# Side-chain replacements in a nanobody against a Picosynechococcus acetyltransferase

The target is an acetyltransferase from an unclassified Picosynechococcus, possibly a single domain of it.

Target sequence: MSQDNTPASAEDLAAAIEELTQYRERLVTEMTDTAKKAKVKKSKMMGVLQPELEKIDNALEALKTQHASSAN

Starting nanobody, numbered sequentially along the chain: QVQLVESGGGSAQPGGSLRLSCAVSGSLDGLLSVGWFRQAPGKQRELVARITKIFGRTNYADSVKGRFTISRDNGWNTVYLQSNSLKPEDSAVYYCNVMLFLPGRGEVEIYWGQGTQVTVSS

Folding the sequences together gives this model.
Amino acid sequence: MSQDNTPASAEDLAAAIEELTQYRERLVTEMTDTAKKAKVKKSKMMGVLQPELEKIDNALEALKTQHASSAN
Amino acid sequence: QVQLVESGGGSAQPGGSLRLSCAVSGSLDGLLSVGWFRQAPGKQRELVARITKIFGRTNYADSVKGRFTISRDNGWNTVYLQSNSLKPEDSAVYYCNVMLFLPGRGEVEIYWGQGTQVTVSS
């Protein structure tokens, strides 16, 4: 049988949002700390991180939009 | 592009065990979580267990805590539900799902399997 269009529950979406939010915070914090210890400019290290942060932010936007819709 | 096939269902006596498997094929880029859900006749589909990709956090329905364990292989190609101390109330169709972020579409999608029946005699 094909999928029945059952959407993700609000609980499942909230769990993914929390996980990606915490992961994003960890990446930024760890990269900032690494830049300080290596005496590299923060802006340069953040540039290295930017493609991953963009992926995370796009996923978070989609998750939050779907989560808001599931509450209605 | 993702296909899920559940197996390992069947009949059990109260107190028995079944090990459910979910074979996952296709690309898992963007995987956020994998879950097991169940649906008894006339009821809504309910979460049984979920495991998240990044931190491996597990969540269980209160009704199965201590009896069921979700796990997966290293590549996330097979996801398992070890179902111990089965009760008649556990009788349902069990579905696995995956939640993915699809960057080309900018959307979160859920893919479901077709389900496997678990029947625990009363």

All structures and binding effects described here come from computation, and none has been measured in the laboratory.

## I54L

The starting design is the first reference against which variants are compared. Its I54, in CDR2, lies against the target's E19, L20 and Y23, and makes a backbone hydrogen bond to E19.

With leucine here, the nanobody is predicted to bind more weakly, and the reference stands. The variant has no reliable modelled pose, so its contacts are unknown. Leucine matches isoleucine in size and hydrophobicity but branches one carbon farther out, which suggests that shape matters against this stretch of helix.

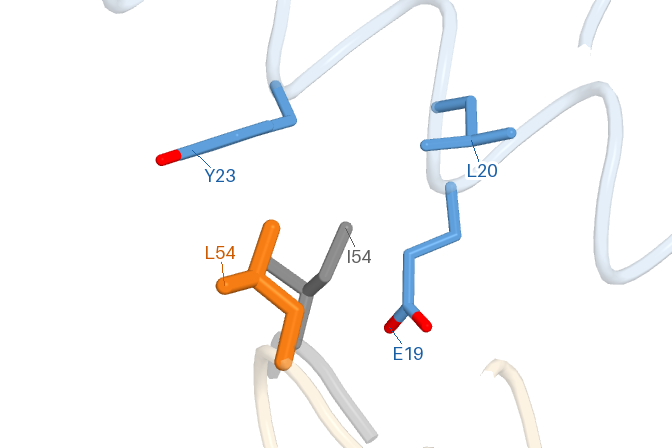
I54L is laid onto the reference pose near target E19, L20 and Y23, with the old side chain gray, the new one orange and target residues blue. Only one of the repeated predictions is pictured each time, with dashes for its possible hydrogen bonds; the text goes by what most predictions agree on, which may be fewer bonds.

## F55Y

The neighboring binder residue, F55, touches target E19, Q22, Y23 and R26, and also forms a backbone hydrogen bond to E19. Tyrosine adds a hydroxyl to its ring.

This variant is a poorer predicted binder and is set aside. Its position on the target is uncertain. The hydroxyl may lose contact with water without finding a hydrogen-bond partner in return.

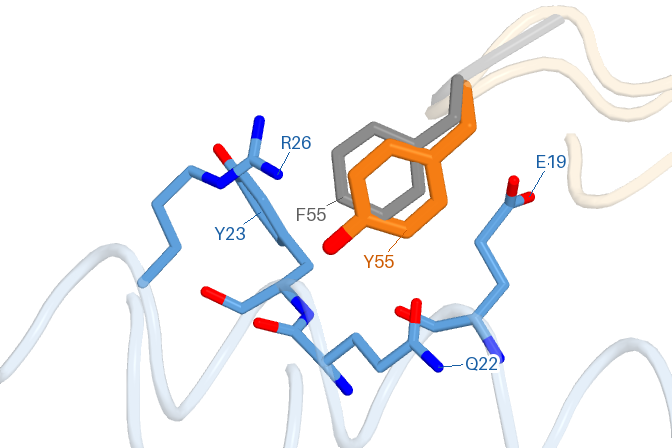
F55Y is overlaid on the reference pose beside target E19, Q22, Y23 and R26.

## I54A, F55T and V108I

Here both CDR2 residues around target E19 and Y23 become smaller. In CDR3, V108 grows by one carbon. The valine touches target A62, L63 and Q66, with a backbone hydrogen bond to Q66.

The combination is predicted to diminish binding, so none of it is kept. No dependable pose emerges. Lost hydrophobic surface in CDR2 or crowding at position 108 could be responsible, but the effects cannot be separated.

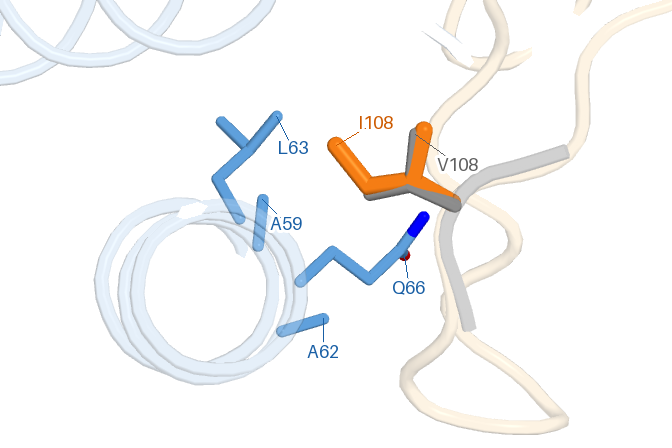
V108I is placed on the reference pose with target A59, A62, L63 and Q66.

## F101E

The ring of F101, in the binder's CDR3, rests against target N58, A59 and A62. Glutamate substitutes a flexible, negatively charged side chain.

The variant is predicted to bind far more weakly and is discarded. Although it cannot be placed with confidence, the chemistry offers a likely reason. Alanine methyl groups suit the flat face of a ring, but offer nothing to compensate a carboxylate drawn out of water.

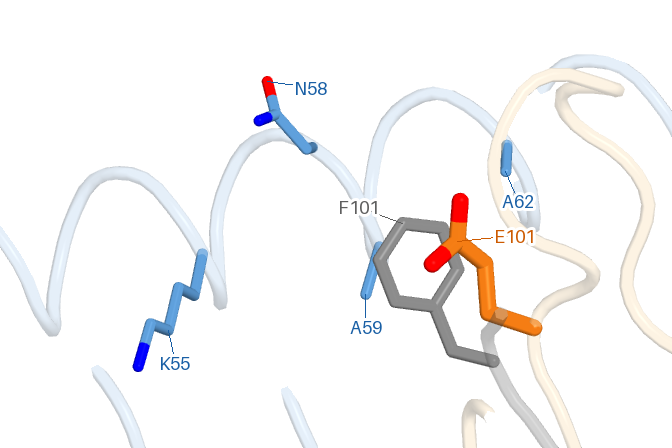
F101E is shown with target K55, N58, A59 and A62.

## R50Y, F101Y and V108Y

Tyrosine enters at three binder positions. R50, in CDR2, forms a salt bridge with target D12, while F101 and V108 cover the helix from target N58 to Q66.

The result is a much poorer predicted binder, and the reference is unchanged. The modelled arrangement is unreliable. Tyrosine cannot preserve the salt bridge and is much bulkier than valine, either of which could be costly. The individual effect of F101Y remains unknown.

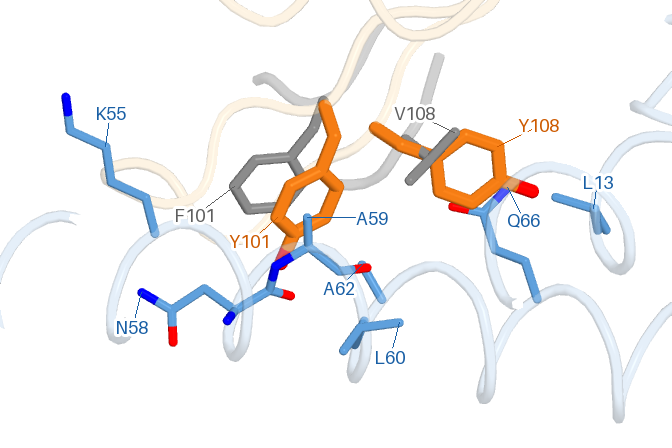
V108Y and F101Y are laid onto the reference pose among target L13, K55, N58, A59, L60, A62 and Q66.

## L32F, T58P and I110L

Binder L32, in CDR1, meets target L20 and L63. T58, in CDR2, has no persistent contact, and I110, in CDR3, touches target A8.

Together these replacements are predicted to bind worse and are dropped. Without a trustworthy pose, several explanations remain open: phenylalanine may crowd the target leucines, proline may distort the binder's backbone, or leucine may fit less well beside A8.

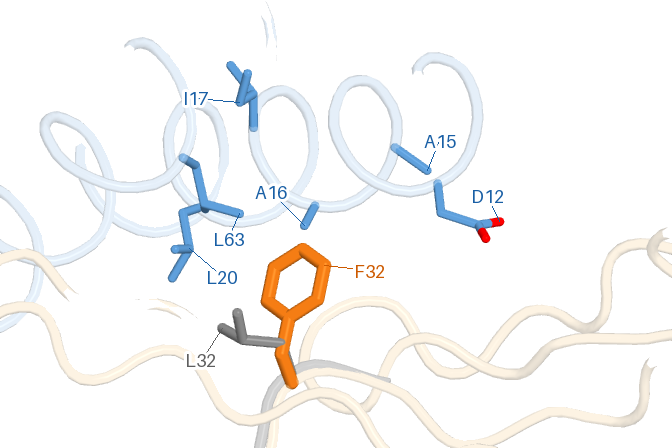
L32F is superposed on the reference pose near target D12, A15, A16, I17, L20 and L63.

## D29S, F55G and E107Q

Binder D29 makes no regular contact, and E107 only grazes target Q66. Both lose their negative charge, while F55 loses the whole side chain that lies along target E19, Q22, Y23 and R26.

The variant is predicted to bind about as well as the reference, which stays in place. The pose, however, shifts. Neither S29 nor G55 holds a contact, and Q107 brushes target A59. Binder L32 leaves target L63 and gains E19 and Y23, while I54 reaches target R26. The salt bridge from binder R45 to target D4 disappears, as does the hydrogen bond from binder T52 to target E19.

L32 and I54 appear to take over some of the surface that F55 covered. The ring is therefore dispensable in at least this combination and pose.

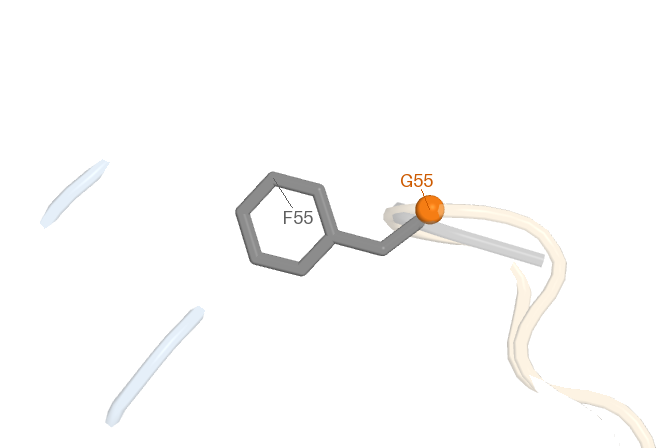
F55G is shown with the earlier binder laid onto the variant's pose, and no target residue is close enough to be drawn.

## L32N, R57T and V108H

Polar side chains replace binder L32 and V108, both of which touch target L63. R57, in CDR2, hydrogen-bonds to target Q22 and becomes the shorter threonine.

These replacements are predicted to diminish binding sharply, and none is retained. The complex has no well-defined pose. Polar groups are plausibly poor partners for the target's leucines, and threonine may not reach Q22.

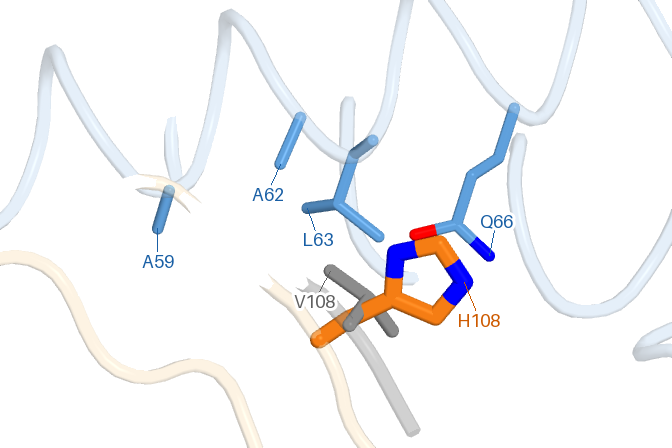
V108H is overlaid on the reference pose beside target A59, A62, L63 and Q66.

## G56L, R57Q and V108N

Binder G56, in marginal contact with target E19, gains a side chain. R57, the partner of target Q22, loses its charge, and V108 becomes polar beside target A62 and L63.

Again the nanobody is predicted to bind far worse, leaving the reference as it is. Its placement is unresolved. Glycine allows backbone angles that leucine does not, so CDR2 may be strained, and asparagine may also be a poor match for the hydrophobic patch.

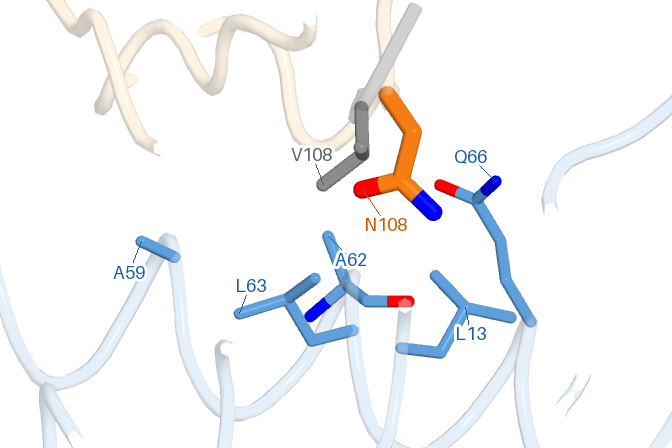
V108N is placed on the reference pose with target L13, A59, A62, L63 and Q66.

## F55Y, G56H and V108P

F55Y returns, with histidine replacing the adjacent G56 near target E19. Proline replaces V108, whose backbone hydrogen-bonds to target Q66.

This poorer predicted binder is not carried forward, and it yields no convincing pose. Proline lacks a backbone NH and could disturb the bond to Q66. However, F55Y alone also lowers predicted binding, so the other two replacements need not be the cause.

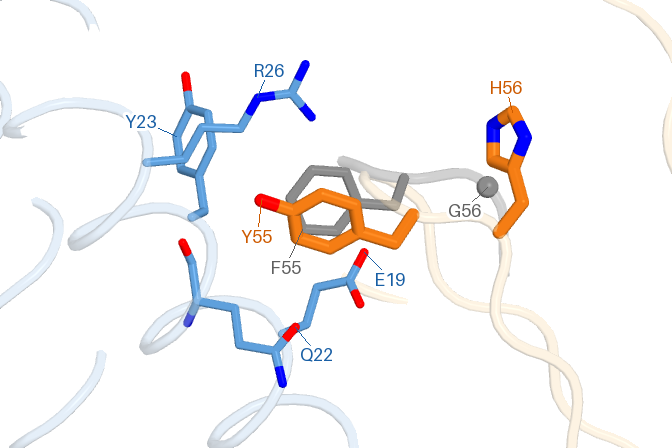
F55Y and G56H appear with target E19, Q22, Y23 and R26.

## L32F

Phenylalanine now replaces binder L32 on its own, at the point of contact with target L20 and L63.

The variant is predicted to bind more weakly and is rejected. Its contacts cannot be assigned, but a rigid ring may fit poorly where leucine spans two target helices. This replacement could be enough to explain the earlier result with T58P and I110L.

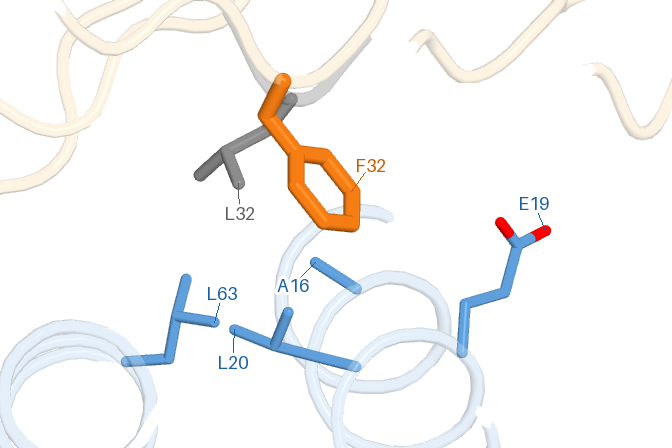
L32F is shown with target A16, E19, L20 and L63.

## L32M, R57T and E107Q

Flexible methionine takes the place of binder L32 against target L20 and L63. R57, which bonds to target Q22, becomes threonine, and E107, at the edge of target Q66, becomes glutamine.

The nanobody is predicted to bind worse, so the starting design remains the reference. No clear pose is found. E107Q also occurs in the variant with unchanged predicted binding, which tentatively points toward L32M or R57T.

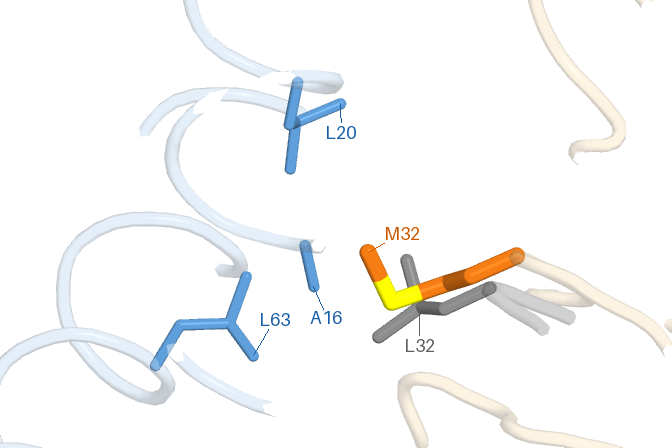
L32M appears beside target A16, L20 and L63.

## F101Y, G104S and I110S

Each of these CDR3 replacements introduces a hydroxyl. F101 lies against target N58, A59 and A62, G104 has no lasting contact, and I110 touches target A8.

The variant is predicted to bind much more tightly and becomes the reference, with all three replacements carried forward. Y101 keeps the same target partners, S104 stays out of steady contact, and S110 still touches A8. Binder M99, already against target D12, now reaches A8 too.

The smaller residue at 110 may make room for M99, and serine at 104 may restrain the loop. Such modest contact changes do not fully explain the large predicted gain, and no replacement can be credited alone. Y101 can evidently belong to a favorable design, which suggests that R50Y or V108Y accounts for the result with three tyrosines.

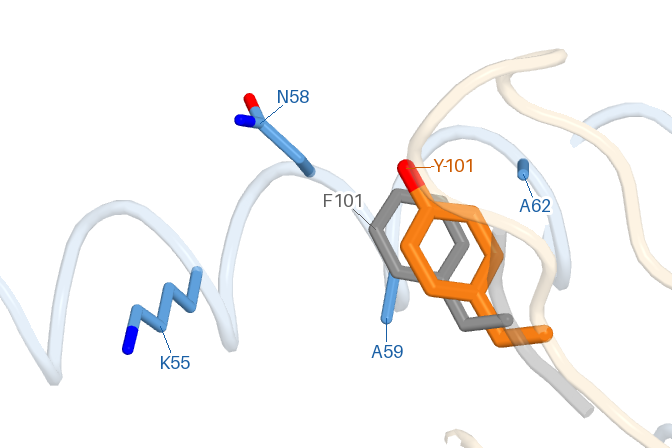
F101Y is shown with target K55, N58, A59 and A62.

## F55Y, Y101R and V108N

In the new reference, binder F55 still lies along target E19 to R26, and Y101 covers target N58, A59 and A62. V108 touches target L13 as well as A62, L63 and Q66. All three are replaced by more polar residues.

The variant is a far poorer predicted binder and is abandoned. It has no credible pose. Arginine, like glutamate, may suit the alanine surface badly, but F55Y and V108N also occur in earlier variants with weaker predicted binding.

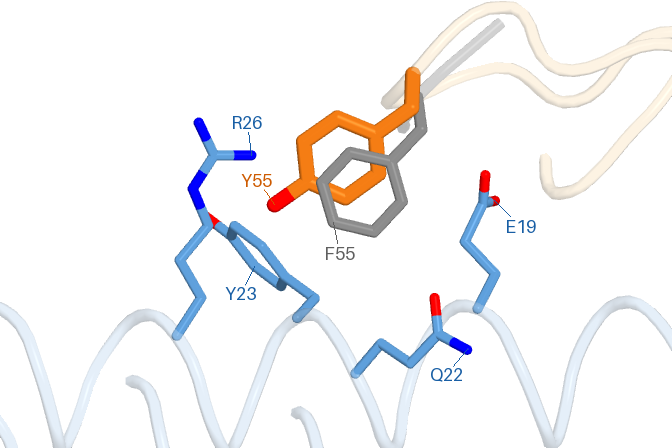
F55Y is laid onto the reference pose near target E19, Q22, Y23 and R26.

## F55L

Leucine replaces binder F55, keeping a hydrophobic side chain against target E19, Q22, Y23 and R26.

This replacement is predicted to diminish binding greatly, so F55 stays. The variant's pose is uncertain. Leucine may be unable to reproduce the ring's flat contact, yet still be too bulky to permit a rearrangement like the one seen in the glycine variant.

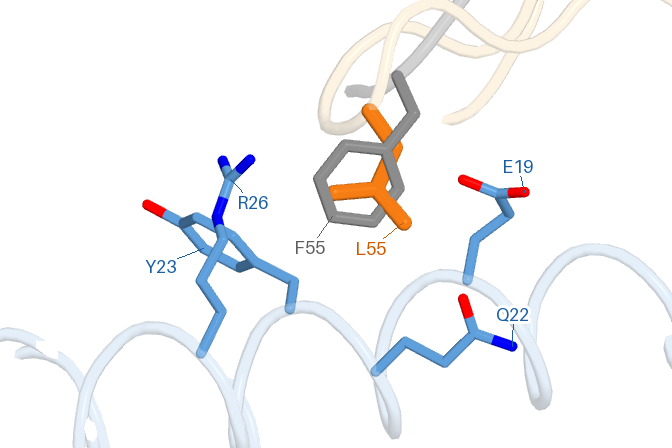
F55L is shown beside target E19, Q22, Y23 and R26.

## N97S

Binder N97, at the base of CDR3, makes only a glancing contact with target D12. Serine is smaller but still polar.

The replacement is predicted to boost binding, and the variant becomes the reference. S97 makes no steady target contact, so the benefit is probably indirect. Removing the amide may let D12 settle more comfortably among neighboring binder residues, although the contacts do not establish this.

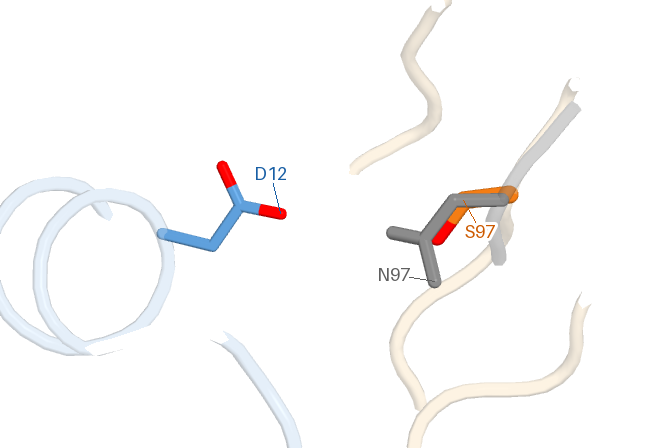
N97S is shown with target D12.

## The resulting design

The best design carries N97S, F101Y, G104S and I110S, and is predicted to bind far better than the starting nanobody. Its interface is modelled with moderate confidence.

Final sequence: QVQLVESGGGSAQPGGSLRLSCAVSGSLDGLLSVGWFRQAPGKQRELVARITKIFGRTNYADSVKGRFTISRDNGWNTVYLQSNSLKPEDSAVYYCSVMLYLPSRGEVESYWGQGTQVTVSS

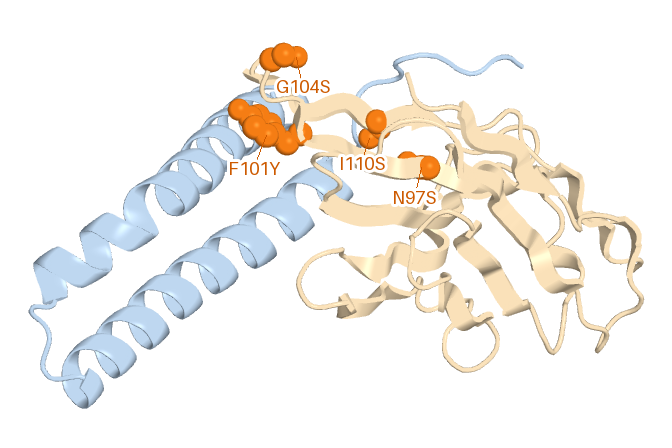
The whole final complex shows the target in pale blue, the binder in pale orange and the side chains that differ from the start as orange spheres.

## What the predictions favor

Against the target's E19 to R26 stretch, the predictions favor isoleucine at binder position 54 and phenylalanine at 55, supported by hydrogen bonds from T52 to target E19 and R57 to target Q22. Even leucine at either position, or tyrosine at 55, weakens predicted binding. Glycine at 55 is tolerated in one combination, with a shifted pose.

Around target L63, the favored binder residues are the aliphatic L32 and V108. Phenylalanine at 32 is unfavorable on its own. Every variant that changes V108 has weaker predicted binding, though each includes other replacements. Over target N58, A59 and A62, binder position 101 appears to need an uncharged aromatic ring.

Near target A8 to L13, the favored design keeps the salt bridge from binder R50 to target D12, with binder F37 and M99 providing nonpolar contact. Binder W112 hydrogen-bonds to the backbone of target T6. Small polar side chains suit CDR3: serine helps predicted binding at 97, and serines at 104 and 110 do so as a group with Y101.

Overall, the predictions argue against charge over the target's alanines, against bulky or polar groups beside its leucines, and against assuming that similar hydrophobic residues are interchangeable.